Side-chain replacements in a nanobody designed against a BRCT domain-containing protein

The starting design is a nanobody of 117 residues that sits against a BRCT domain-containing protein from Bacteroidaceae, using all three complementarity-determining regions (CDRs) and part of its framework. No experiment underlies what follows: structures and binding effects alike are computational predictions.

The target, which may be a single domain of the protein: MRILGGKGIVITGNFSIEREEIKTFLMKIGGQIKSGITGKVDFVFAGEDCGWSKIQKINDLNQSKKANIRILNEADLNYLIKKYGI

The starting nanobody: QVQLQESGGGLVQAGGSLRLSCKASGILLIDYITTWYRQAPGKERELVALIYLAGGTRTVDSVKGRFTISRDNVQNTVYLEMNNLKPEDTAVYYCNARGIFTPGDYWGQGTQVTVSS

Residues are numbered sequentially along each chain, not by an antibody scheme. In CDR1, I33 rests on target R70 and L72. CDR2 spans target I71 to D76 and reaches Y79, C50 and W52, while framework residues Y37, L47 and V60 cover target W52 and N59. CDR3 runs from target N62, N68 and R70 to a nonpolar patch formed by I3, L4, F43 and L80. Each variant is made from, and compared with, the best design so far, called the baseline.

What Y52W produces is weaker predicted binding. In the baseline, this CDR2 tyrosine lies against target I71, L72 and N73; with tryptophan, the binder cannot be placed reliably. The larger indole may fit poorly where a phenol ring sits.

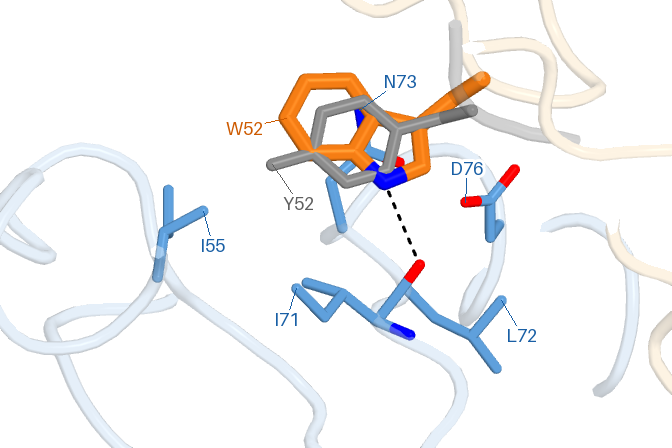
Binder replacement Y52W beside target I55, I71, L72, N73 and D76, with the old side chain in gray, the new one in orange and target residues in blue. In every panel, a dashed line is a polar contact in that particular model; the text goes by what most predictions agree on, which may be fewer bonds.

The sequence containing R98F is predicted to bind more loosely. R98 in CDR3 hydrogen-bonds to target N68 and leans on N62 and R70. A phenylalanine side chain cannot make that bond, which may matter, although the variant's position is too uncertain to confirm this.

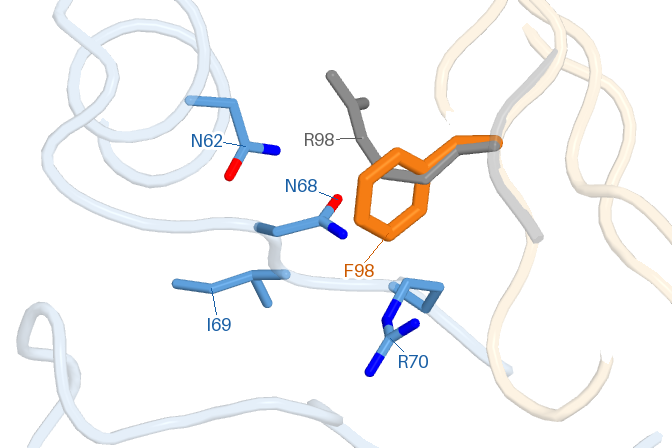
R98F laid onto the baseline pose, with target N62, N68, I69 and R70.

The modelled grip of the G99Q variant loosens. G99 in CDR3 forms a backbone hydrogen bond with target R70, and no dependable arrangement emerges with glutamine. Glycine permits backbone angles that other residues disfavor, and the loop may rely on that freedom.

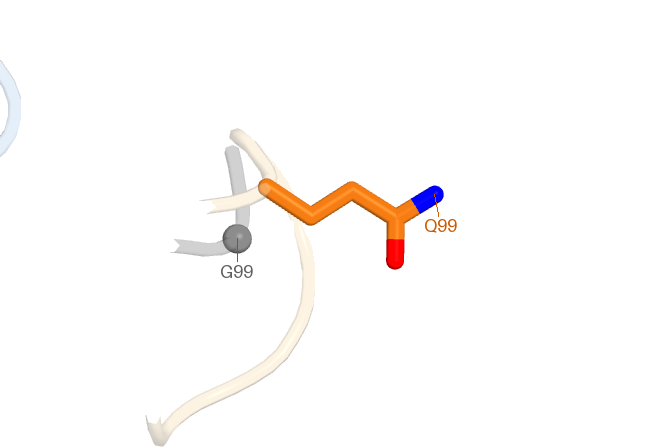
G99Q in the binder, with no target residue near enough to be drawn.

The computed binding call for F101I is a loss. The CDR3 phenylalanine meets target I3, L4 and L80, whereas the contacts of isoleucine are unresolved. Both are hydrophobic, so this patch seems to reward the reach or flat shape of the ring.

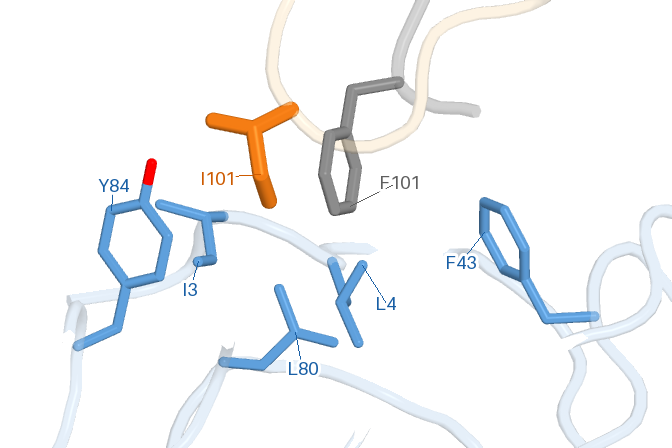
F101I with target I3, L4, F43, L80 and Y84.

Predicted affinity after L50Q is reduced. L50 in CDR2 only grazes target I55 and I71, yet the variant has no trustworthy placement. An amide may be a poor substitute for leucine between nonpolar neighbors.

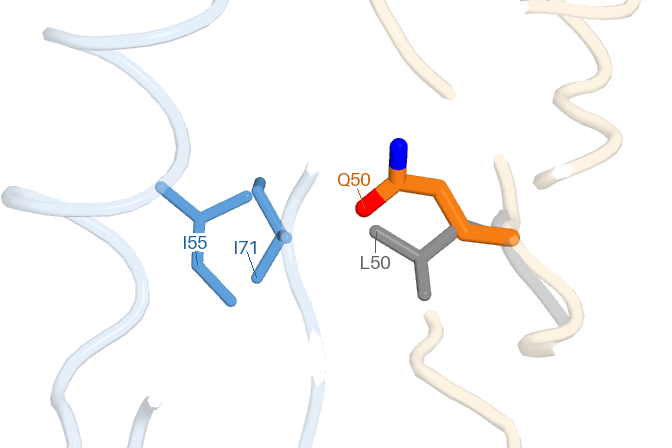
L50Q superimposed on the baseline pose, near target I55 and I71.

When F101L is introduced, the modelled complex is weaker. Leucine branches farther from the backbone than isoleucine does, but it too leaves the binding geometry uncertain. This supports the inference that the aromatic ring suits target I3, L4 and L80.

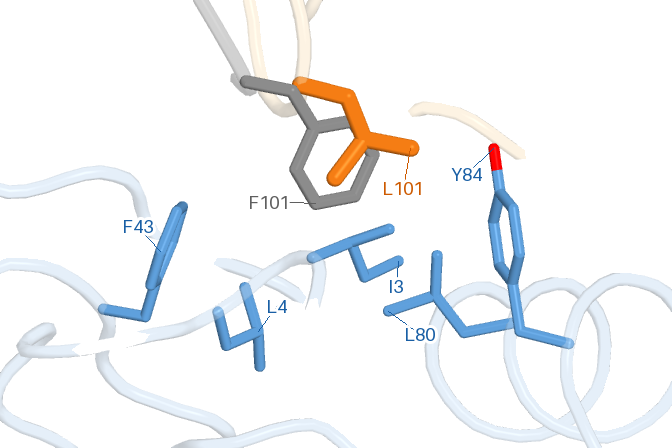
F101L with target I3, L4, F43, L80 and Y84.

Y52L produces weaker computed binding. Leucine lacks both the hydroxyl and the flat face that tyrosine brings to target I71, L72 and N73. Without a reliable structure for the variant, these two losses cannot be separated.

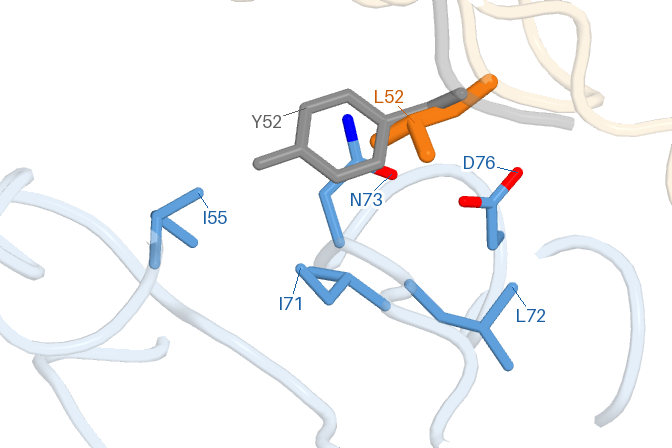
Y52L beside target I55, I71, L72, N73 and D76.

The sequence containing R58M is expected to hold the target more loosely. R58 in CDR2 hydrogen-bonds to the backbone of target C50 and lies against target W52. Methionine's contacts are undetermined, but it keeps a long flexible chain and cannot donate that bond, which suggests that the guanidinium group matters.

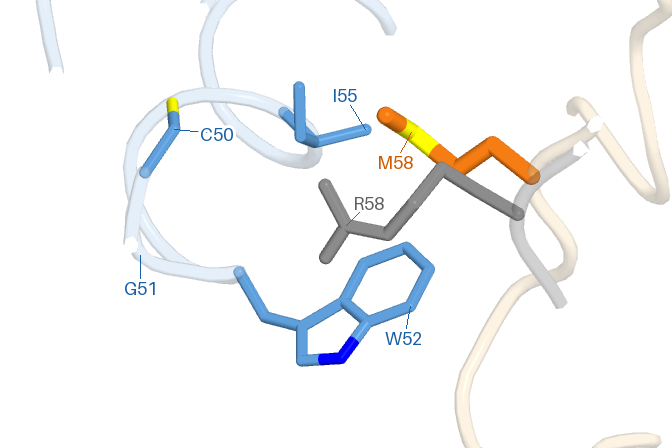
R58M with target C50, G51, W52 and I55.

The predicted grip of the F101V variant slackens. Valine is smaller than either isoleucine or leucine and probably cannot span target I3, L4 and L80 as phenylalanine does. Again, the complex has no well-defined arrangement.

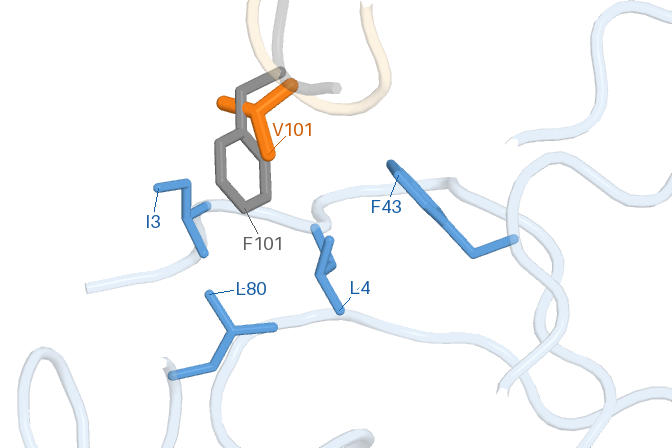
F101V laid onto the baseline pose, with target I3, L4, F43 and L80.

For L50V, the prediction is a loss of binding. The light contact of leucine with target I55 and I71 hardly explains this, and the variant cannot be positioned with confidence. Since polar and nonpolar replacements both fare worse, leucine's particular shape may support the surrounding binder surface.

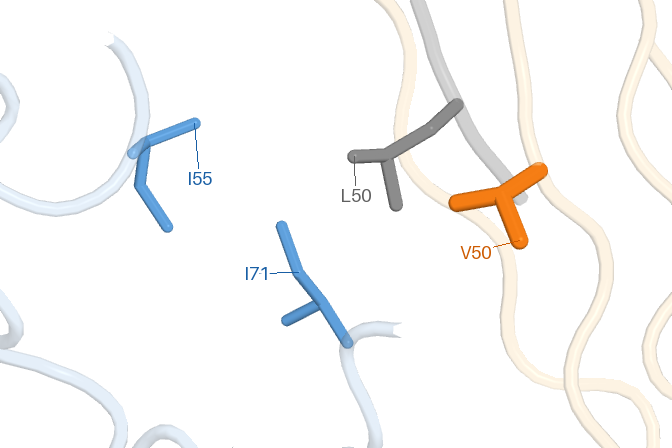
L50V near target I55 and I71.

Computed affinity falls after Y52P, and no credible binding geometry remains. Proline removes the aromatic ring from target I71, L72 and N73 and also constrains the CDR2 backbone. Together with tryptophan and leucine, it points to a site fitted to tyrosine.

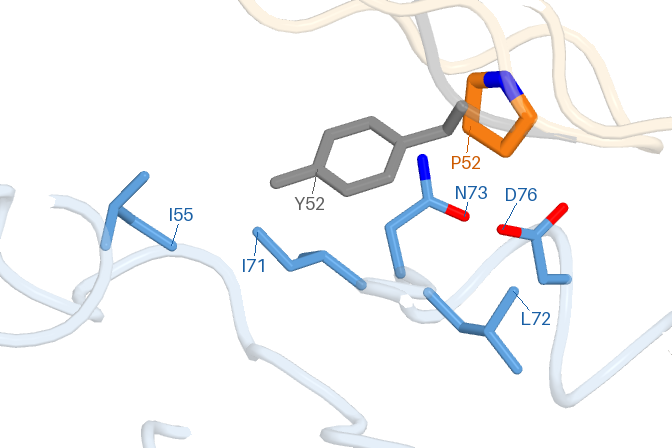
Y52P beside target I55, I71, L72, N73 and D76.

With R58N introduced, the predicted complex is weaker and its structure uncertain. Asparagine can donate hydrogen bonds, but is probably too short to reach the backbone of target C50 while covering W52. Arginine combines length, a donor group and positive charge, as neither replacement does.

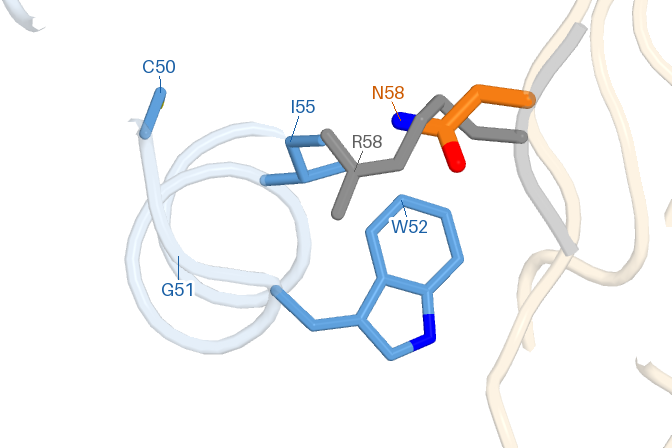
R58N with target C50, G51, W52 and I55.

What I100V produces is tighter predicted binding. The CDR3 isoleucine touches target F43, whereas valine rests on target L72 and forms a backbone hydrogen bond with R70. The smaller side chain may let the loop settle differently, although binder I33 leaves target L72 and binder L53 leaves Y79. I100V joins the baseline.

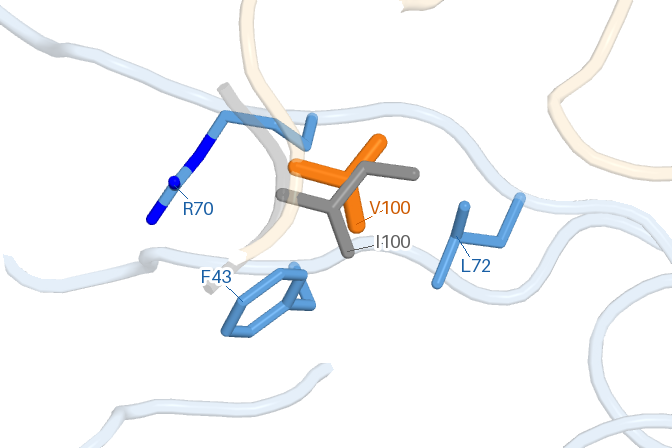
I100V with target F43, R70 and L72.

The sequence that adds R98Q is predicted to bind far more loosely. Glutamine keeps the hydrogen bond to target N68 and the contact with R70, but loses N62. Binder Y37 also parts from target N59, and V100 loses its backbone bond to R70. Gains at binder I33, R45 and L53 apparently do not compensate, so arginine may steady the wider interface in this baseline.

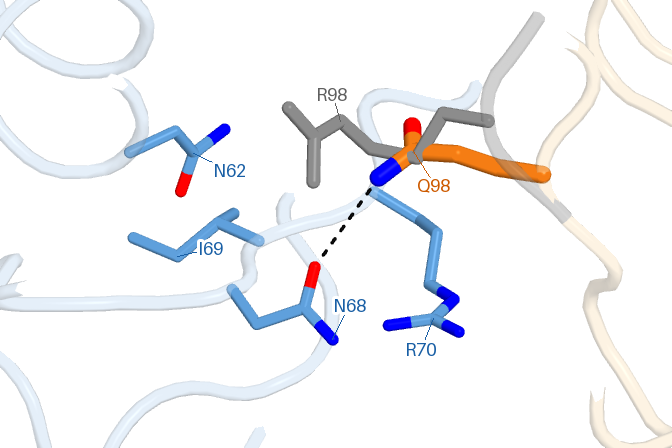
R98Q with target N62, N68, I69 and R70.

The modelled grip of the P103D variant tightens greatly. The CDR3 proline has no persistent contact with the target, but aspartate forms salt bridges with target K7 and R70 and a backbone hydrogen bond with N68. Pairing a carboxylate with this basic pair is the likely source of the gain. Elsewhere, binder I33 and L53 gain packing, while V100 lets go of target R70 and L72, and F101 of F43. The baseline becomes I100V/P103D.

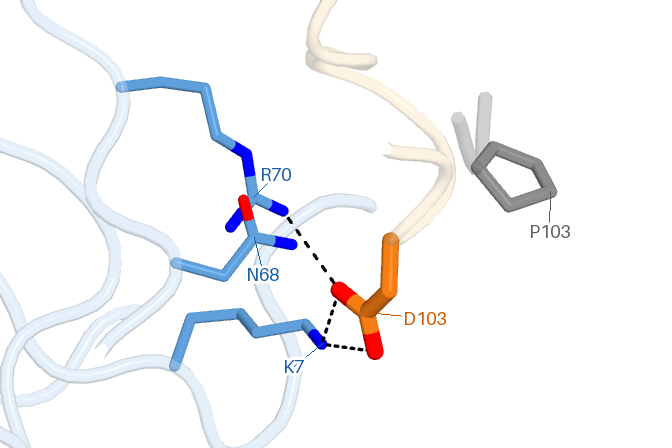
P103D with target K7, N68 and R70.

On this baseline, the computed binding call for G99Q is a large loss. Glutamine retains the backbone bond to target R70, and binder V100 and F101 even gain contacts, but D103 loses its salt bridges to K7 and R70. A side chain at position 99 seems to rearrange the loop, consistent with the earlier result there.

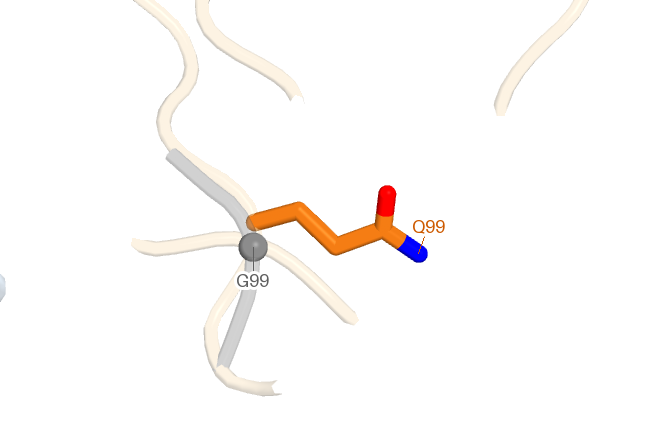
G99Q, with no target residue within drawing range.

Predicted affinity after R98Q, now made alongside D103, is about unchanged. Glutamine again gives up target N62 and keeps N68 and R70, but here it adds a hydrogen bond to the backbone of I69. Anchoring by D103 may make arginine dispensable, showing how the cost of a replacement depends on its neighbors. The baseline retains R98.

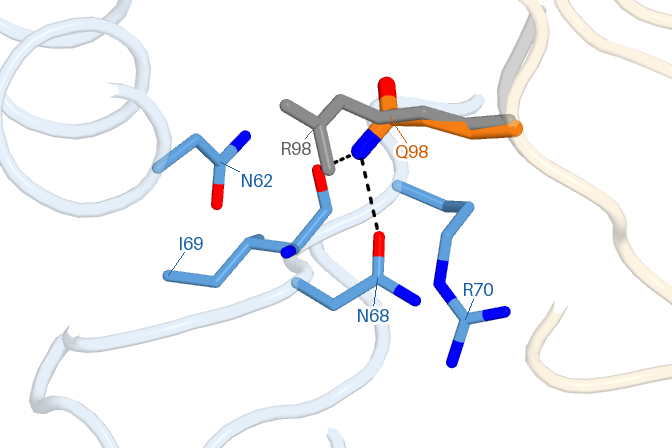
R98Q beside target N62, N68, I69 and R70.

When L53D is introduced, the modelled complex is far weaker. L53 in CDR2 lies against target D76 and Y79 and makes a backbone hydrogen bond with D76; the variant has no reliable placement. Aspartate removes nonpolar surface and would put a negative charge beside that of D76, a plausible source of repulsion.

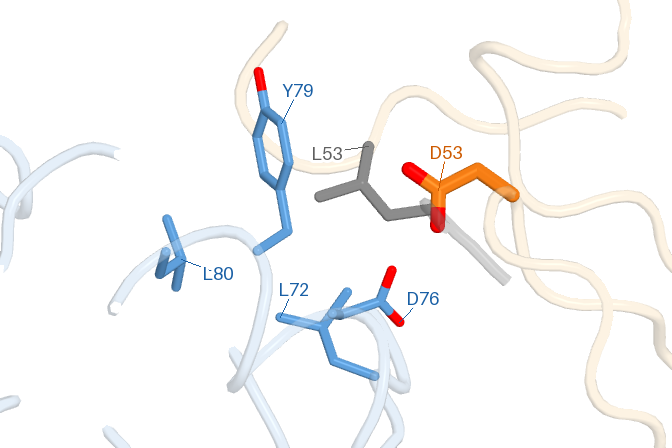
L53D with target L72, D76, Y79 and L80.

D105N produces tighter computed binding. Aspartate and asparagine alike only brush target N68, so the direct contacts of this CDR3 position do not explain the gain. Binder R98 acquires a hydrogen bond to the backbone of target A67, perhaps because removing a nearby negative charge frees it. D105N is carried forward.

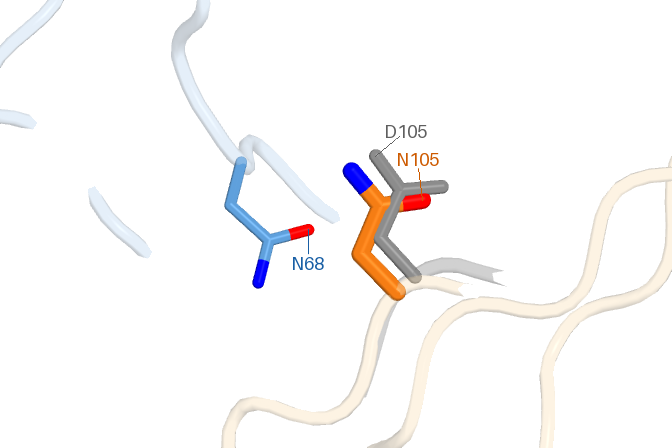
D105N near target N68.

The best design overall is I100V/P103D/D105N, which has a confidently modelled interface and is predicted to bind far better than the starting nanobody.

Its sequence: QVQLQESGGGLVQAGGSLRLSCKASGILLIDYITTWYRQAPGKERELVALIYLAGGTRTVDSVKGRFTISRDNVQNTVYLEMNNLKPEDTAVYYCNARGVFTDGNYWGQGTQVTVSS

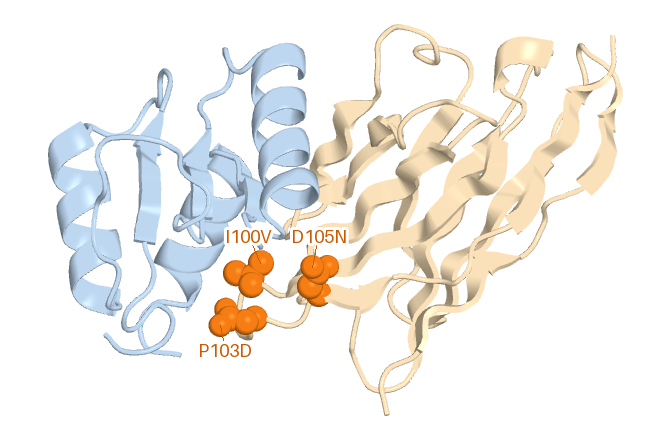
The whole final complex, with the target in pale blue, the binder in pale orange and the side chains changed by I100V/P103D/D105N as orange spheres.

The predictions favor a binder whose CDR3 offers aspartate at position 103 to target K7 and R70, even though the like-charged target D42 lies close by. In the same loop they favor glycine at 99, valine over isoleucine at 100, phenylalanine at 101 against target L80, and neutral asparagine over aspartate at 105. Position 98 suits a polar side chain that bonds to target N68: arginine, or glutamine once D103 is present.

In CDR2, the preference is for leucine at 50, tyrosine at 52 against target I71 to N73, leucine at 53 against D76 and Y79, and arginine at 58 reaching C50 and W52. Binder I33, Y37, R45, L47, A54 and V60 also contribute contacts, though no alternatives are tested there. The changes to avoid, on these predictions, are an acid facing target D76, glutamine in place of the glycine at 99, aliphatic substitutes for the rings at 52 and 101, a bulkier ring at 52, and loss of the long, charged donor at 58.